# A helical minibinder against ribosome-binding factor A

The starting design is a 66-residue, three-helix minibinder modelled against ribosome-binding factor A from an unclassified Candidatus Omnitrophota bacterium. All structures and effects on binding described here are computational predictions, not measurements.

Target sequence: MSRLERVAQQLKREISKILLSEVQDPRIGFLTVTNVKVSPDLRVAKVYYTILGDEKLRESTQEGLESATRYIRRLVAHRMKIKFIPEIRFYFDSELTRRLKVDKILDELRDETMEFDKEEDSSEQ

Starting design: HPPMSVEEFKALVTQRIKEVEEELDESDDEEEINENETKLDILNQILEQLSGKKKKIIEKVLKKLQ

Binder helix 1 lies against the target's C-terminal helical region, around E108–E112. Helix 2 runs from target L100 across the strand at T32 to L20, and helix 3 covers the target loops bearing P26, F30 and L52. Each trial mutates the parent sequence, meaning the best design so far, and is compared with it. Mutations always refer to the binder.

## Contacts with the C-terminal region and F30

Trial 1 is M4R/L12F. Binder M4 rests on target T113, and binder L12 on target L109 and E112. The variant ranks lower and is dropped. It has no reliable docked structure, so new contacts cannot be assigned, and either the added charge or the bulkier ring could be responsible.

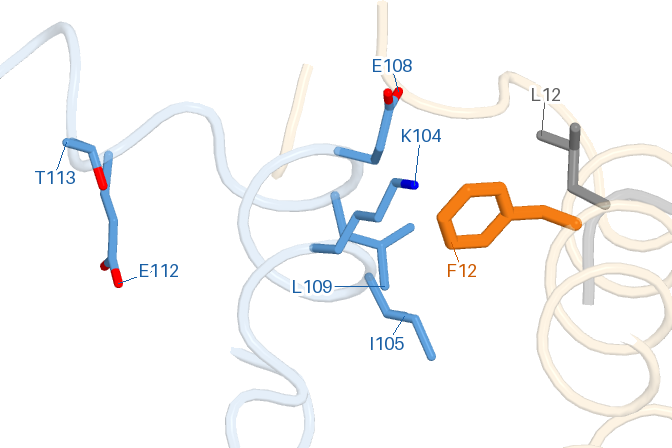
L12F near target L109 and E112, with the old side chain gray, the new one orange and target residues blue. These views use one predicted model apiece and draw its polar contacts as dashes; a bond that most other predictions lack is treated as absent in the text.

Trial 2, R16V/I58W, replaces a salt bridge to target E108 and a helix 3 contact with target F30. The pair is predicted to be harmful, and its placement is uncertain. Valine cannot pair with glutamate and tryptophan may crowd F30, but the effects are not separable.

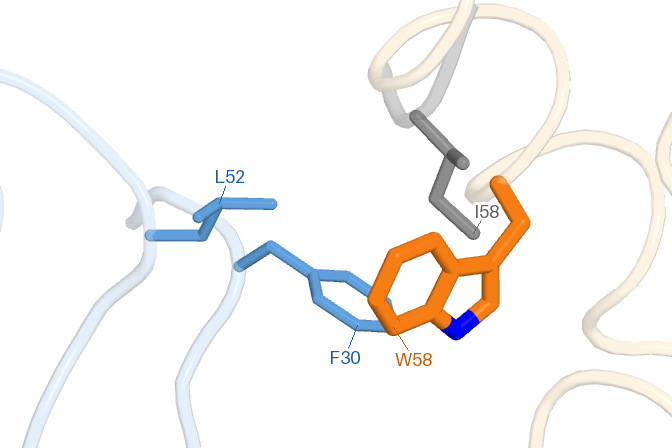
I58W with target F30 and L52.

Trial 3 is L50Q, at a helix 2 leucine that lies against target F30. It comes out behind in the prediction, without a dependable binding mode. A polar amide is probably a poor substitute for leucine beside an aromatic ring.

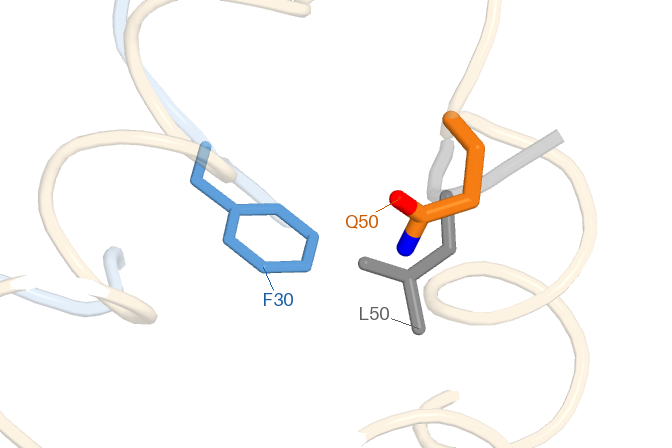
L50Q beside target F30, with the variant laid onto the earlier design's pose.

In trial 4, M4F/K39L, the original residues touch target T113 and I105, respectively. This variant ranks lower, and its position on the target is unresolved. Both new residues are hydrophobic, so nonpolar character alone does not appear to suffice here.

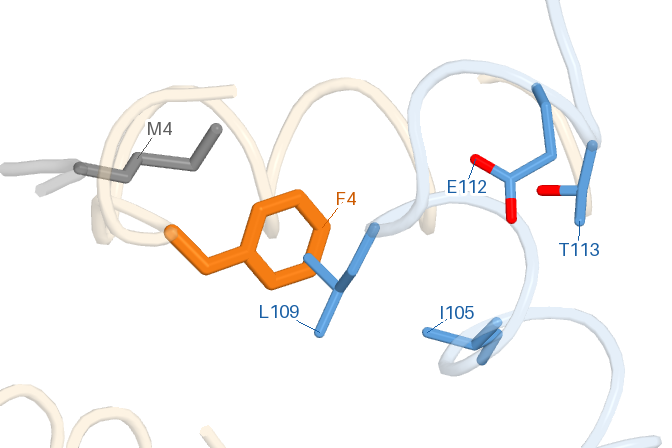
M4F with target I105, L109, E112 and T113.

Trial 5, R16E/L65Q, reverses the charge facing target E108 and alters a leucine that meets target L52 and R110. The prediction puts it behind the parent sequence and yields no trustworthy complex. Charge repulsion and lost nonpolar packing are both plausible causes.

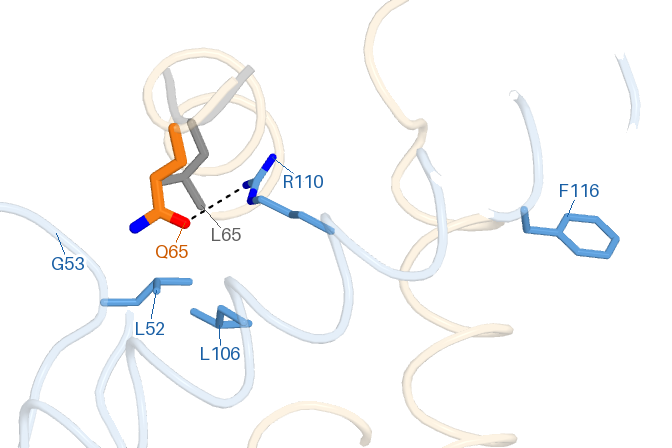
L65Q with target L52, L106 and R110.

Trial 6 changes the salt-bridging partner of target E108 alone, with R16M. This is predicted to be harmful, again with uncertain docking. Methionine is long but uncharged, which suggests that the positive charge matters in the starting design; the valine and glutamate variants are consistent with that reading.

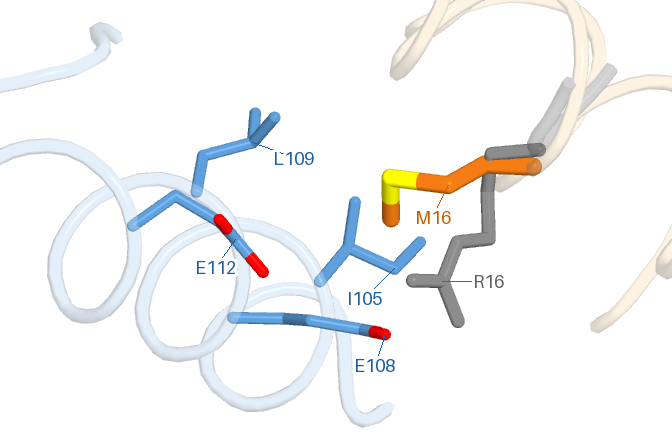
R16M with target I105, E108, L109 and E112.

## The strand edge and neighboring loops

Trial 7 is Q45N/Q49M/K64A. Binder Q45 contacts target T32 and hydrogen-bonds to the V33 backbone, while binder Q49 contacts target L20 and F30 and hydrogen-bonds to the L31 backbone. Binder K64 pairs with target D54. The variant ranks lower and cannot be placed with confidence. Shortening one amide and removing the other may leave the target backbone without partners, although the lost lysine could also contribute.

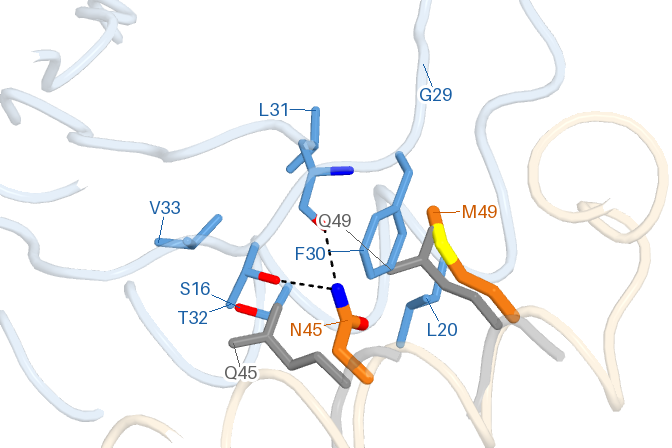
Q49M and Q45N with target L20, F30, L31, T32 and V33.

Trial 8, F9H/K54Q, alters a ring that touches target F30, L52 and L109, and a loop lysine bonded to the backbone of target L19. It falls behind in the prediction and gives no interpretable contacts. Histidine may be too polar for this site, or glutamine a poorer partner for the backbone. The starting design is still the parent sequence.

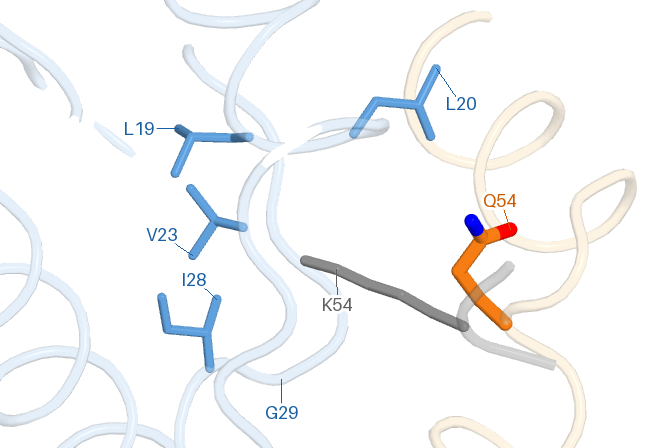
K54Q near target L19, L20 and V23, with the variant laid onto the earlier design's pose.

## The R99–L100 site and the loop-facing surface

Trial 9 is E35M/V61I. Binder E35 rests on target L100, and binder V61 on target L52. The variant comes out ahead in the prediction and becomes the parent sequence. M35 touches target R99 as well as L100, and I61 lies against target P26, G29 and F30. Elsewhere, binder I46 reaches target L52, and binder K53 bonds to the backbone of target L19 and V23, taking over L19 from binder K54. The binder's D41 salt bridge to target K12 and Q45 bond to target V33 are lost. Broader nonpolar packing may explain the gain, but neither mutation can be credited alone.

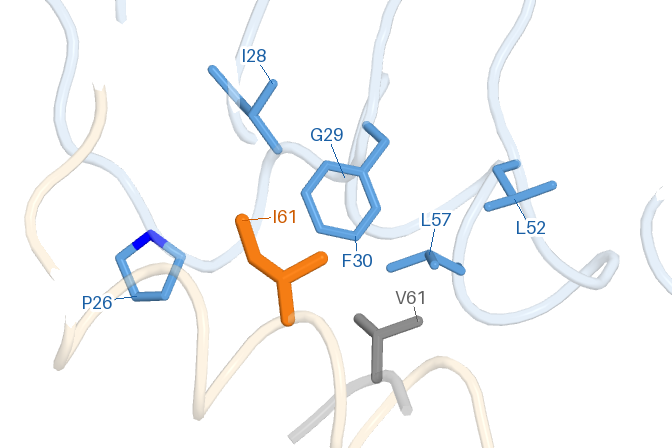
V61I with target P26, G29, F30 and L52.

Trial 10, F9N/L50K/K53L, changes binder F9 (on target F30 and L52), L50 (on target F30) and K53 (bonded to the backbone of target L19 and V23). It ranks far lower, with no credible pose, and is discarded. Polar groups beside F30 are a likely cost, and leucine cannot supply the lysine's side-chain hydrogen bonds.

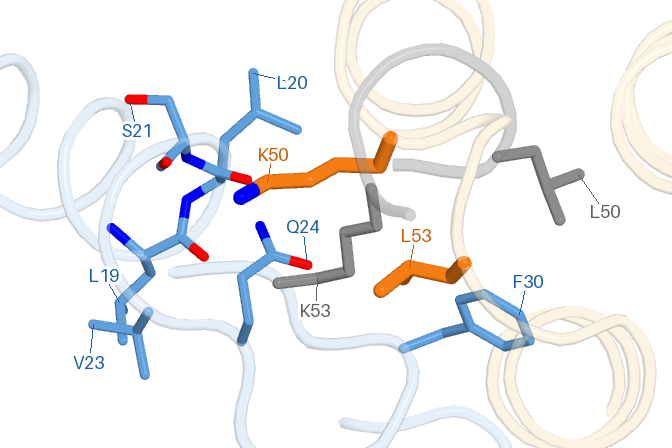
K53L and L50K near target L19, V23 and F30, with the variant laid onto the earlier design's pose.

Trial 11 is M35D, at the methionine lying on target R99 and L100. It is predicted to be very helpful and is carried forward. D35 forms a salt bridge with R99 and still touches L100. Binder helix 1 also gains contacts: F9 with target L106, Q15 with target L109, and R16 with the target I105 backbone. The original glutamate made no such bridge, so aspartate's shorter reach may matter along with its charge, although glutamate was seen only before V61I was introduced.

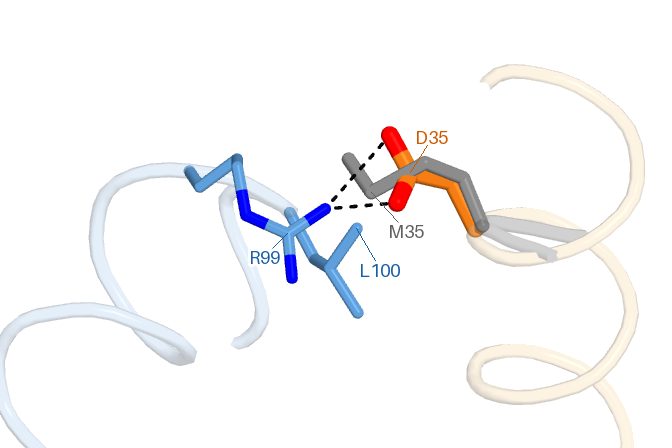
M35D with target R99 and L100.

## Helix 2 and its flanking contacts

Trial 12 is I42L/K53P/I57V. Binder I42 contacts target T32, T50 and V102, binder K53 bonds to the backbone of target L19 and V23, and binder I57 covers target Q24 and P26. The variant lands far behind in the prediction, its docking unresolved. Proline removes the lysine's amine and constrains the loop, but the other two mutations alter packing and may share the cost.

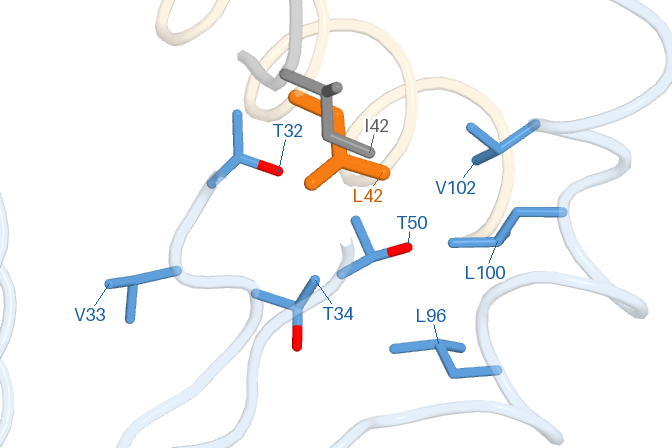
I42L with target T32, T50, L100 and V102.

Trial 13, Q15K/I42L/K54A, changes the same isoleucine, a glutamine on target L109, and a lysine that touches target Q24 and makes a backbone hydrogen bond with it. The combination is predicted to be very harmful and has no reliable pose. Sharing I42L with trial 12 makes that mutation a suspect without isolating it.

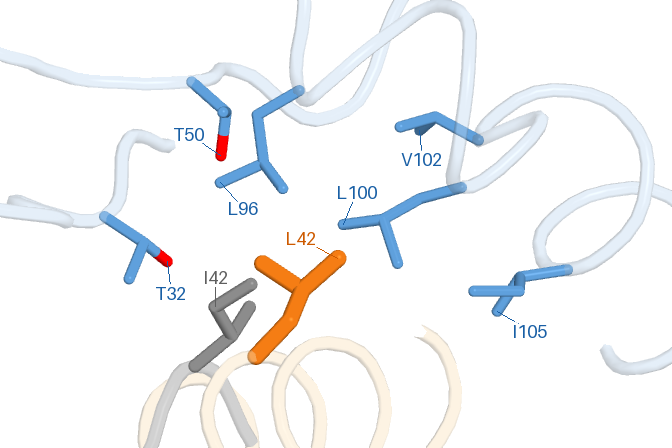
I42L with target T32, T50, V102 and I105.

Trial 14 is Q15R/D41E/G52E. Binder Q15 contacts target L109, while binder D41 only grazes target T32 and binder G52 scarcely reaches target L20 and Q24. The variant ranks higher and becomes the parent sequence. R15 forms a salt bridge with target E112, E41 restores the one with target K12, and E52 leans on target L20. Binder K53 adds a bond to the L20 backbone, while binder I42 loses target T50 and V102. Longer side chains probably bring complementary partners within reach, though their separate contributions are unknown.

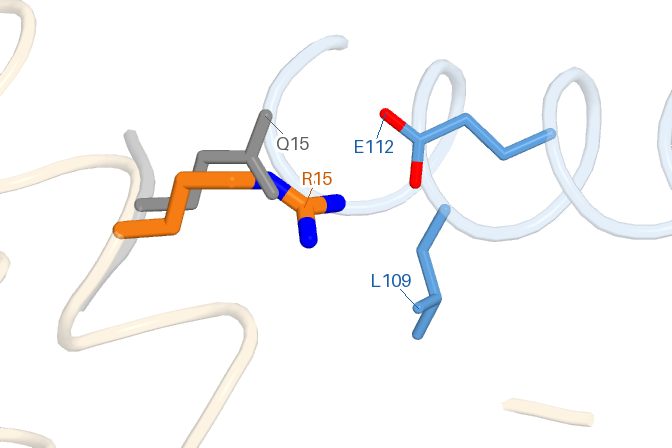
Q15R with target L109 and E112.

Trial 15, I57V/L65H, changes helix 3 residues that cover target Q24 and P26, and target F30, L52 and L57, respectively. It comes out behind in the prediction and is not kept. V57 retains its partners. H65 still touches target L52 and L57 and bonds to the L52 backbone, but leaves F30. Binder R16, I42 and I61 gain contacts with target L109, T50 and P26, respectively. These additions may not make up for reduced hydrophobic cover, although the contacts do not settle the cause.

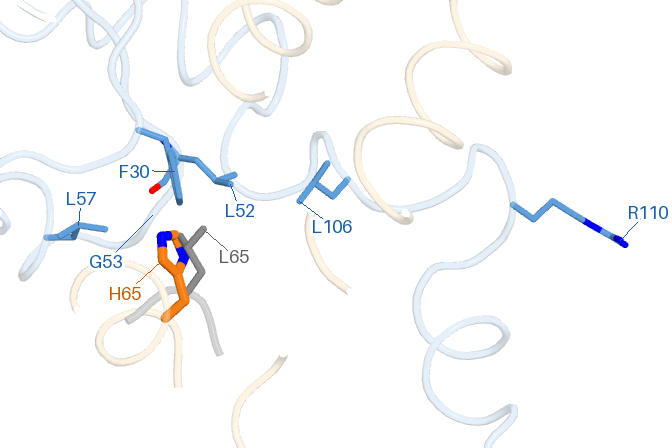
L65H with target F30, L52, G53 and L57.

Trial 16 is I42L alone, at an isoleucine now resting on target T32. It ranks far lower and is set aside. L42 contacts target T50 and V102 instead, and neighboring binder L43 loses target I105. Isoleucine also touched T50 and V102 in an earlier parent sequence, so those contacts do not explain the drop. Its β-branched shape may seat helix 2 better, which would fit all three I42L variants.

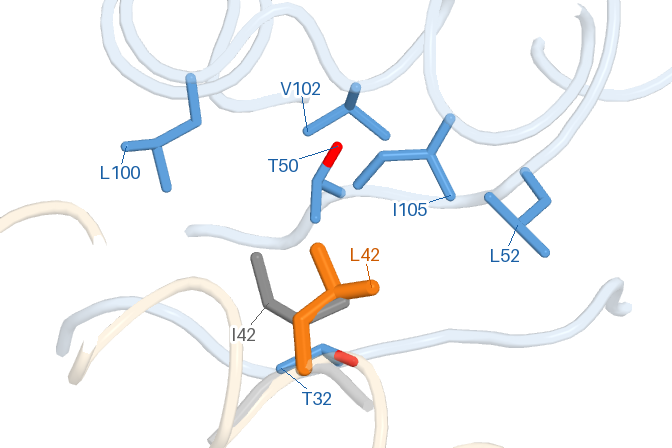
I42L with target T32, T50, V102 and I105.

## The overall interface

The best design comes from trial 14 and differs from the start by Q15R/E35D/D41E/G52E/V61I. It ranks far higher than the starting design, and its predicted interface is confident.

Final design: HPPMSVEEFKALVTRRIKEVEEELDESDDEEEINDNETKLEILNQILEQLSEKKKKIIEKILKKLQ

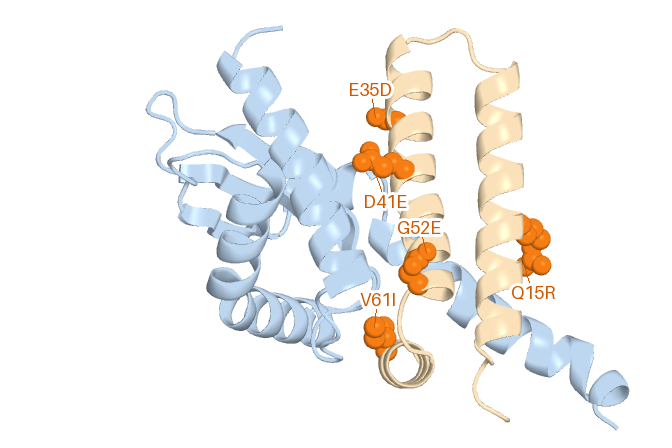
The final complex, with the target pale blue, the binder pale orange and side chains that differ from the start as orange spheres.

The predictions favor a hydrophobic cluster around target F30, supplied by binder F9, I46, L50, I58, I61, L62 and L65, with F9 and L65 also covering target L52. Along the target strand, they favor isoleucine at binder position 42, against T32. Hydrogen-bond donors meet the target backbone in the best design, with binder Q49 at L31 and binder K53 at L19, L20 and V23, though neither was tested alone.

Around this core, the predictions favor complementary charges of suitable length. The clearest case is binder D35 against target R99, while binder R15 against target E112 and binder E41 against target K12 are supported only as part of a combined change. Binder R16 is preferred to methionine in the starting design, although its salt bridge is absent from the final model. The predictions argue against polar replacements beside target F30, most directly L50Q, and against the seemingly conservative I42L.